# Shaping a minibinder against scallop profilin

The target is a profilin from the scallop family, Pectinidae. Profilins are small proteins that bind actin monomers. The site considered here combines a largely helical surface with neighboring strand and loop residues.

Target sequence: MSWKDYVEKSLRGNDGEDGSYMAGVFSLNGAPLAVHPSEFVPTDVQVKRLIDVIDGKDLEQLQTNGCIFHGMKFAFLKTDVNMVCLQRKRMKEGEELLENSRWPLCAYKTKQCILIRISKLGPVSGRENTGKTGQIGDYLNANLS

Starting binder, 68 residues: LEELLKQFSDEQLEELINEEDPLEIFIRISNIIQANNPGMTRLQVRDAALKVFKWIMEQKALKEAASQ

This is the structural model for those sequences.
Amino acid sequence: MSWKDYVEKSLRGNDGEDGSYMAGVFSLNGAPLAVHPSEFVPTDVQVKRLIDVIDGKDLEQLQTNGCIFHGMKFAFLKTDVNMVCLQRKRMKEGEELLENSRWPLCAYKTKQCILIRISKLGPVSGRENTGKTGQIGDYLNANLS
Amino acid sequence: LEELLKQFSDEQLEELINEEDPLEIFIRISNIIQANNPGMTRLQVRDAALKVFKWIMEQKALKEAASQ
């Protein structure tokens, strides 16, 4: 299975819609291995930031200030083993962000890569977004080592 | 492992053994375990699913060898 298959098929939403999610597989140096859609190209620095948080580095700064990722601002929600979960928030105090645009983000660090999935189905999709990312990550970690 | 396998019907185990896509096998195992154990955490489901997954992959290998 290619990295392209992971982002376009395995990490795809249950609704089958191209526009319902963004996903990427990145090297542990932050370089993209595959992305969906093609415009989903966060910077290497942004990807490395999520890896660092998963590794337990500078978590307090993220909890306090959030982070910028792919032109959007995200607030910290939680960490778990190999994983960090965020939720999109407004860029600046006083700006409006519609509730359905509060997109959940899950990043899962494997032994070889980091999986990042953003659901565009609003905040209620957070559990499903994390579950799908975690299942694929757990599989890769057990079977690609 | 034997206790985990009791949570699967014979039909479910046969369907898993015949599934060609290992990732689909792992996903189905995980979903069945979670459905039967609503209180298990993600890590508990993962660990249980990996044990069943290994067993299923061994049964697939035995079945393939027997057909040669």

The binder initially meets the site with its third and fourth helices. Helix 3 lies against the target's Q135, I136, D138 and Y139, while helix 4 reaches from the target's D80 and V81 to its A142. All structures and binding effects here come from computed models of the complex, not from measurement.

Each design makes one or more swaps in the incumbent, the best binder so far. Residues belong to the binder unless they are assigned to the target.

## Design 1: P22W, R46K, F53S

In the starting binder, P22 in helix 3 rests on the target's Y139. In helix 4, R46 lies against the target's D138, and F53 grazes its Y139 and N143. With these three swaps, predicted affinity decreases sharply.

No reliable binding pose emerges. Tryptophan may be too bulky for the proline's place, but its effect cannot be separated from the others.

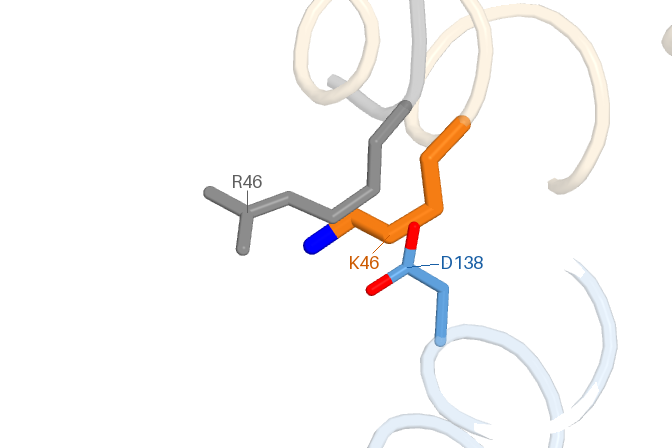
The R46K swap beside target D138, with the old side chain in gray, the new one in orange and the target residue in blue. Throughout, dashed lines are the polar contacts of just the one model drawn; the discussion ignores those that don't recur across predictions.

## Design 2: P22Y, F26I, R42V, F53H

P22, F26 and, marginally, F53 meet the target's Y139, and F26 also touches its D138. R42 forms salt bridges with target D80 and D138, hydrogen-bonds to the backbone of target V81 and leans on target M83. The result is a large decrease in predicted affinity.

The binder cannot be placed with confidence. Valine has neither arginine's reach nor its charge, a plausible cause, although the swaps around target Y139 could matter as much.

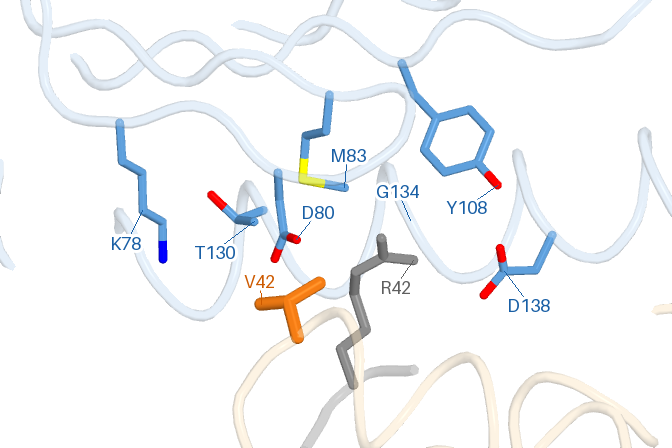
R42V among target residues including D80, M83, Y108 and D138.

## Design 3: E20P, L43V, F53M

E20 sits in a loop without lasting target contact, L43 in helix 4 touches the target's V81, and F53 skims its Y139 and N143. Predicted affinity increases, and this design becomes the incumbent.

V43 still meets target V81, M53 brushes target Y139, and F26 gains contact with target Q135. P20 makes no steady contact but might stiffen the loop. No single swap can be given the credit.

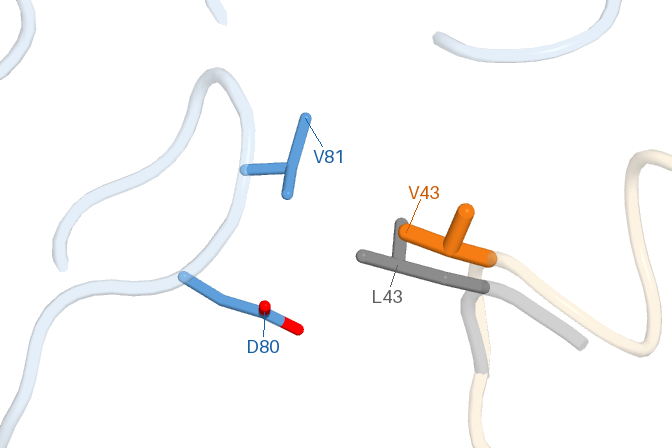
L43V next to target D80 and V81.

## Design 4: R46E

This swap reverses the charge of R46, which lies against the target's D138. Predicted affinity falls steeply.

The model finds no dependable pose. Glutamate probably repels the target's aspartate, since both are negatively charged.

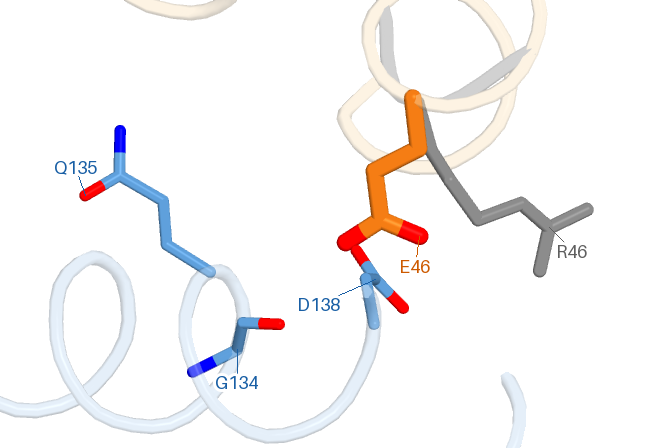
R46E, overlaid on the incumbent's pose, with target G134, Q135 and D138.

## Design 5: L50I

L50 in helix 4 sits against the target's A142. Exchanging it for its isomer raises predicted affinity, so I50 is carried forward.

Isoleucine touches the same alanine. Its branching closer to the backbone may fit that small side chain better, but the contacts alone do not explain the gain.

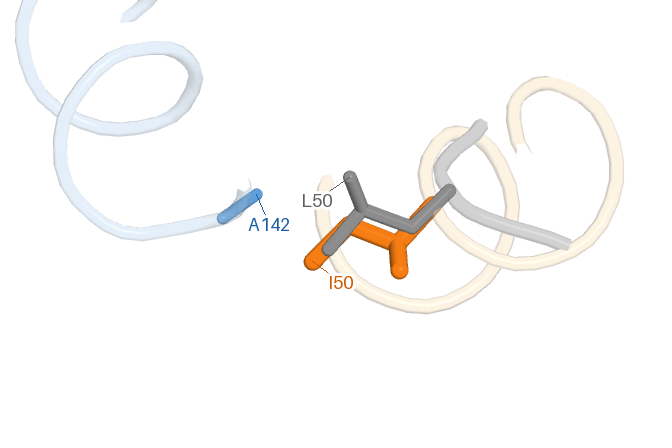
L50I beside target A142.

## Design 6: R46G

Glycine removes the side chain that R46 lays against the target's D138. Predicted affinity is essentially unchanged, and the incumbent stays.

G46 hardly reaches target D138, while S30 settles against target Q135. Arginine thus appears dispensable here, which suggests that R46E suffers from the added negative charge more than from the lost positive one.

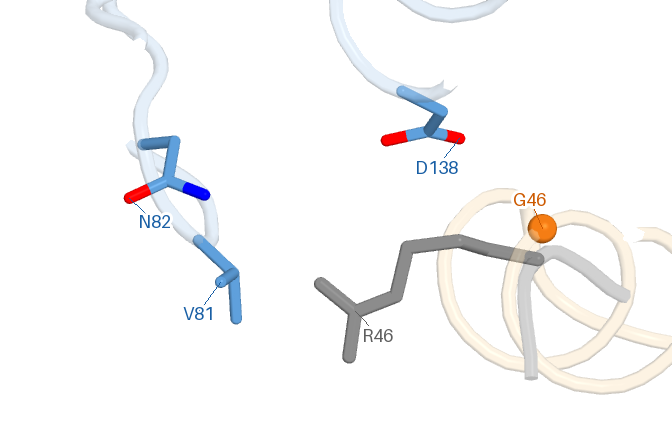
R46G with target V81, N82 and D138.

## Design 7: N18D

N18, in helix 2, has no stable contact with the target. Introducing aspartate leaves predicted affinity about level, and the swap is not kept.

D18 also stays off the interface, probably the reason its charge is tolerated.

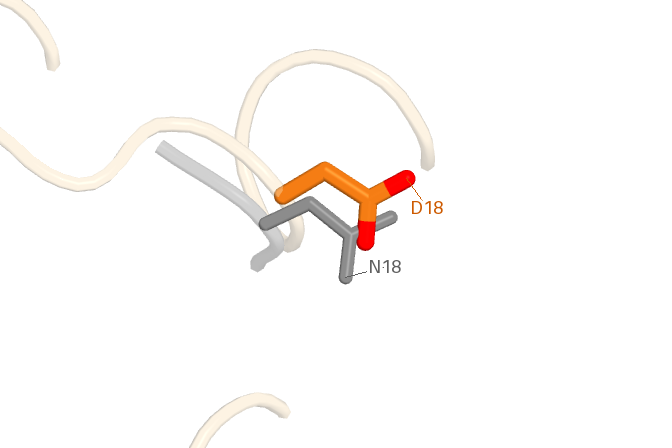
N18D, with no target residue near enough to draw.

## Design 8: P22A, S30L, N31I, R42Q

P22 rests on the target's Y139. S30 grazes the target's Q135, N31 hydrogen-bonds to it, and R42 pairs with target D80 and D138. Together, the swaps greatly decrease predicted affinity.

No convincing complex is modelled. Isoleucine cannot make the side-chain hydrogen bond, and neutral glutamine cannot form salt bridges. Both losses are likely costs, though neither is tested alone.

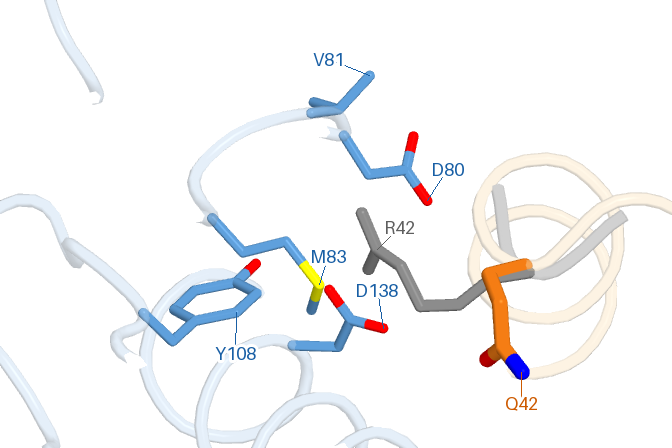
R42Q, overlaid on the incumbent's pose, with target D80, V81, M83, Y108 and D138.

## Design 9: L13I, M40F, R46G, K51A

Of these positions, only R46 steadily touches the target, at its D138. L13 lies in helix 2, M40 in a loop and K51 in helix 4. An increase in predicted affinity carries all four swaps into the incumbent.

G46 only brushes target D138, and the other new residues make no lasting contact. Because R46G alone is neutral, the gain presumably involves the other swaps, perhaps through the binder's own fold.

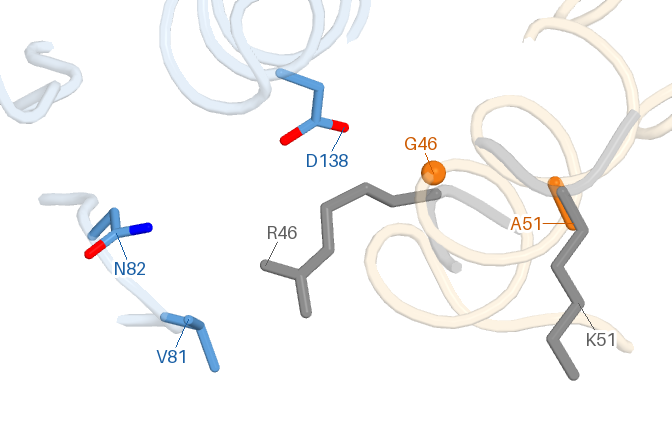
R46G and K51A, shown with target V81, N82 and D138.

## Design 10: D21W, F26P, I27L, I50L

The loop residue D21 skims the target's M1. F26 now spans target Q135, D138, Y139 and L144, while I27 meets target Q135 and I50 meets target A142 and L144. Predicted affinity drops far below the incumbent's.

The pose is too uncertain to read. Proline at position 26 is a natural suspect, since it removes a central aromatic ring and tends to disrupt helices. I50L also undoes an earlier gain.

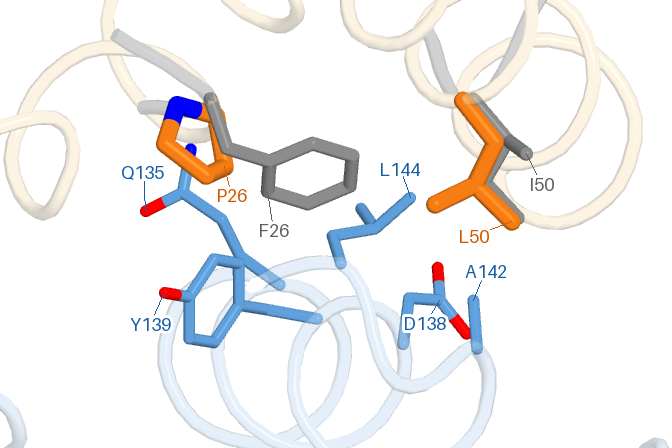
F26P and I50L, overlaid on the incumbent's pose, with target Q135, D138, Y139, A142 and L144.

## Design 11: E14A, F26L, I27F

E14 in helix 2 has no steady target partner. F26 covers the patch around target Y139, and I27 adjoins target Q135. This combination brings a large decrease in predicted affinity.

No trustworthy pose results. Shifting the aromatic ring one position along the helix may leave a gap at 26 and crowd 27, although the swaps are not isolated.

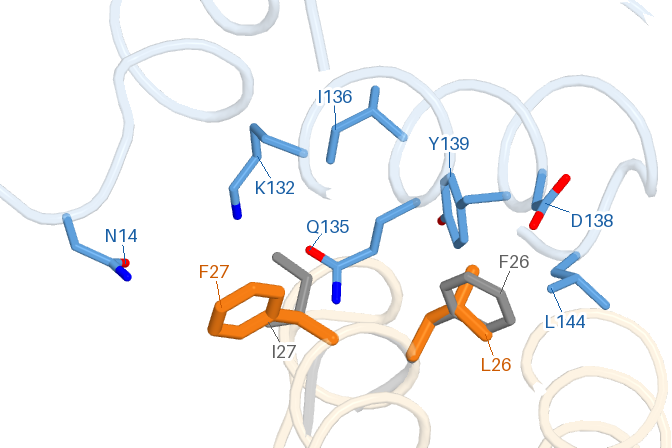
F26L and I27F, overlaid on the incumbent's pose, with target residues including Q135, I136, D138 and Y139.

## Design 12: M53Q

In the incumbent, M53 lies against the target's L144. With glutamine, predicted affinity decreases, so methionine stays.

Q53 only grazes target Y139 and N143, and both F26 and I50 lose contact with target L144. Methionine seems to support a hydrophobic cluster that a polar side chain of similar length cannot maintain.

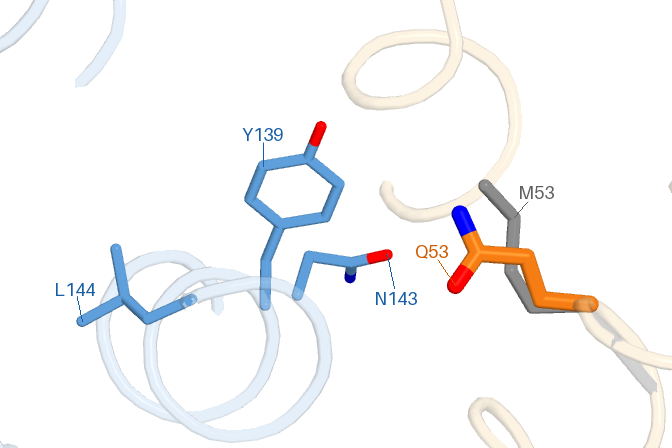
M53Q near target Y139, N143 and L144.

## Design 13: L23M, Q34R, M53D

L23 in helix 3 nestles against the target's M1, I136 and Y139. Q34 has no persistent contact, and M53 meets target L144. Predicted affinity decreases greatly.

The model offers no reliable placement. Given the result with glutamine, a charged aspartate probably suits the target's leucine poorly, though the other swaps may contribute.

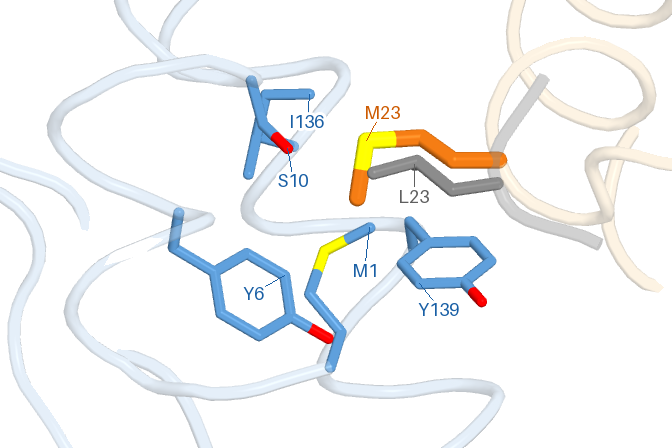
L23M with target M1, Y6, S10, I136 and Y139.

## Design 14: I33L

I33 belongs to helix 3 but makes no steady target contact. Leucine makes little difference to predicted affinity, and the incumbent stands.

L33 likewise stays clear of the target, consistent with a conservative swap outside the interface.

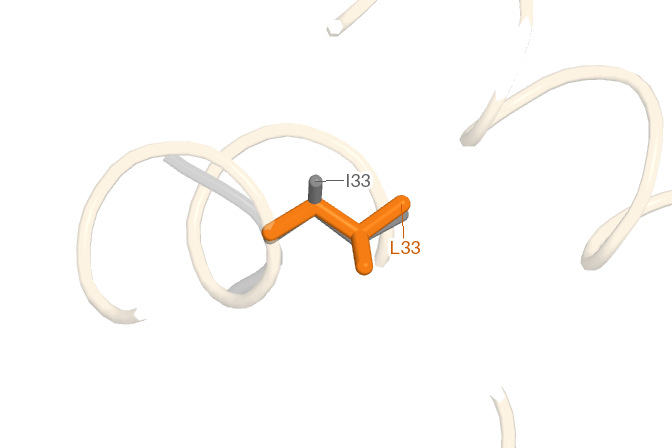
I33L, with no target residue close enough to show.

## Design 15: S30W

The small S30 in helix 3 now rests against the target's Q135. Tryptophan increases predicted affinity and joins the incumbent.

W30 keeps that contact and extends to target G131. Glycine has no side chain, so it likely leaves an open stretch of helix for the broad indole ring to cover.

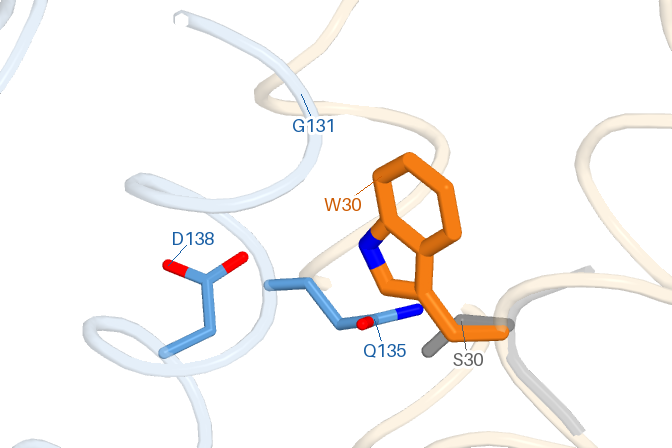
S30W beside target G131, Q135 and D138.

## Design 16: P22L

P22, at the start of helix 3, sits on the target's Y139. Leucine causes a steep decrease in predicted affinity, and proline is retained.

No credible pose remains. This lone swap suggests that proline's compact ring, its rigid backbone or both are important, in keeping with the combined designs that put tryptophan, tyrosine or alanine here.

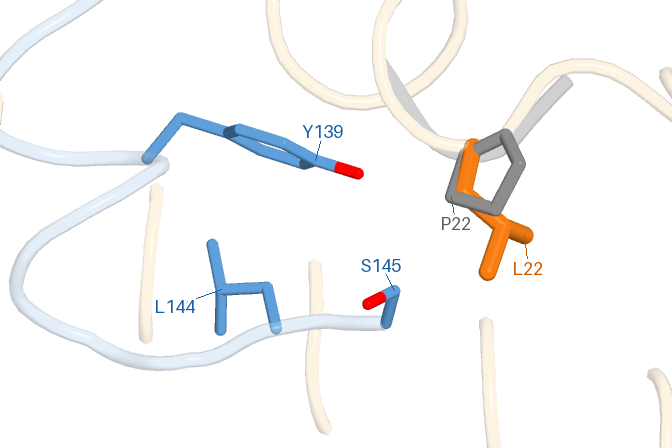
P22L, overlaid on the incumbent's pose, with target Y139, L144 and S145.

## What this target wants from a binder

The best binder is design 15, with predicted affinity far above that of the start and a confidently modelled interface. It carries L13I, E20P, S30W, M40F, L43V, R46G, L50I, K51A and F53M.

Final sequence: LEELLKQFSDEQIEELINEPDPLEIFIRIWNIIQANNPGFTRVQVGDAAIAVMKWIMEQKALKEAASQ

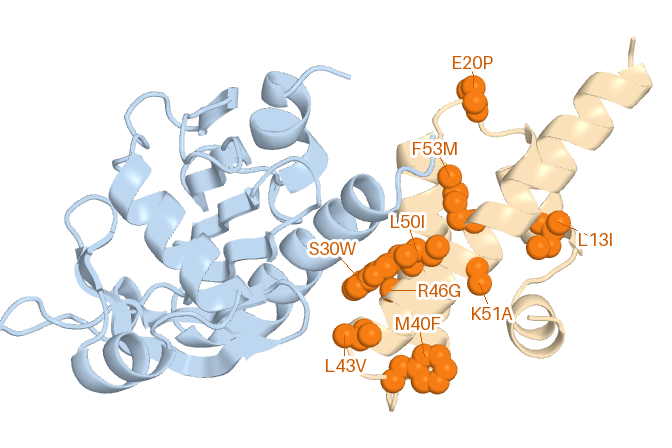
The final complex, with the target in pale blue, the binder in pale orange and side chains that differ from the start as orange spheres.

On helix 3, the predictions favor a mostly nonpolar face. P22 and L23 meet the target's Y139, the aromatic F26 lies at the center, and I27 adjoins target Q135 and I136. A large ring at position 30 covers target G131, while N31 supplies a hydrogen bond to target Q135.

On helix 4, they favor a long, positive R42 between target D80 and D138, and a nonpolar V43 at target V81. The hydrophobic I50 covers target A142 and joins M53 and K54 against target L144. Single swaps support the choices at 22, 30, 50 and 53, whereas the others rest on contacts and combined swaps.

The models disfavor replacing P22, placing negative charge at 46 and making 53 polar. Every design that gives up F26 or R42 also loses much of its predicted affinity, so both are best preserved.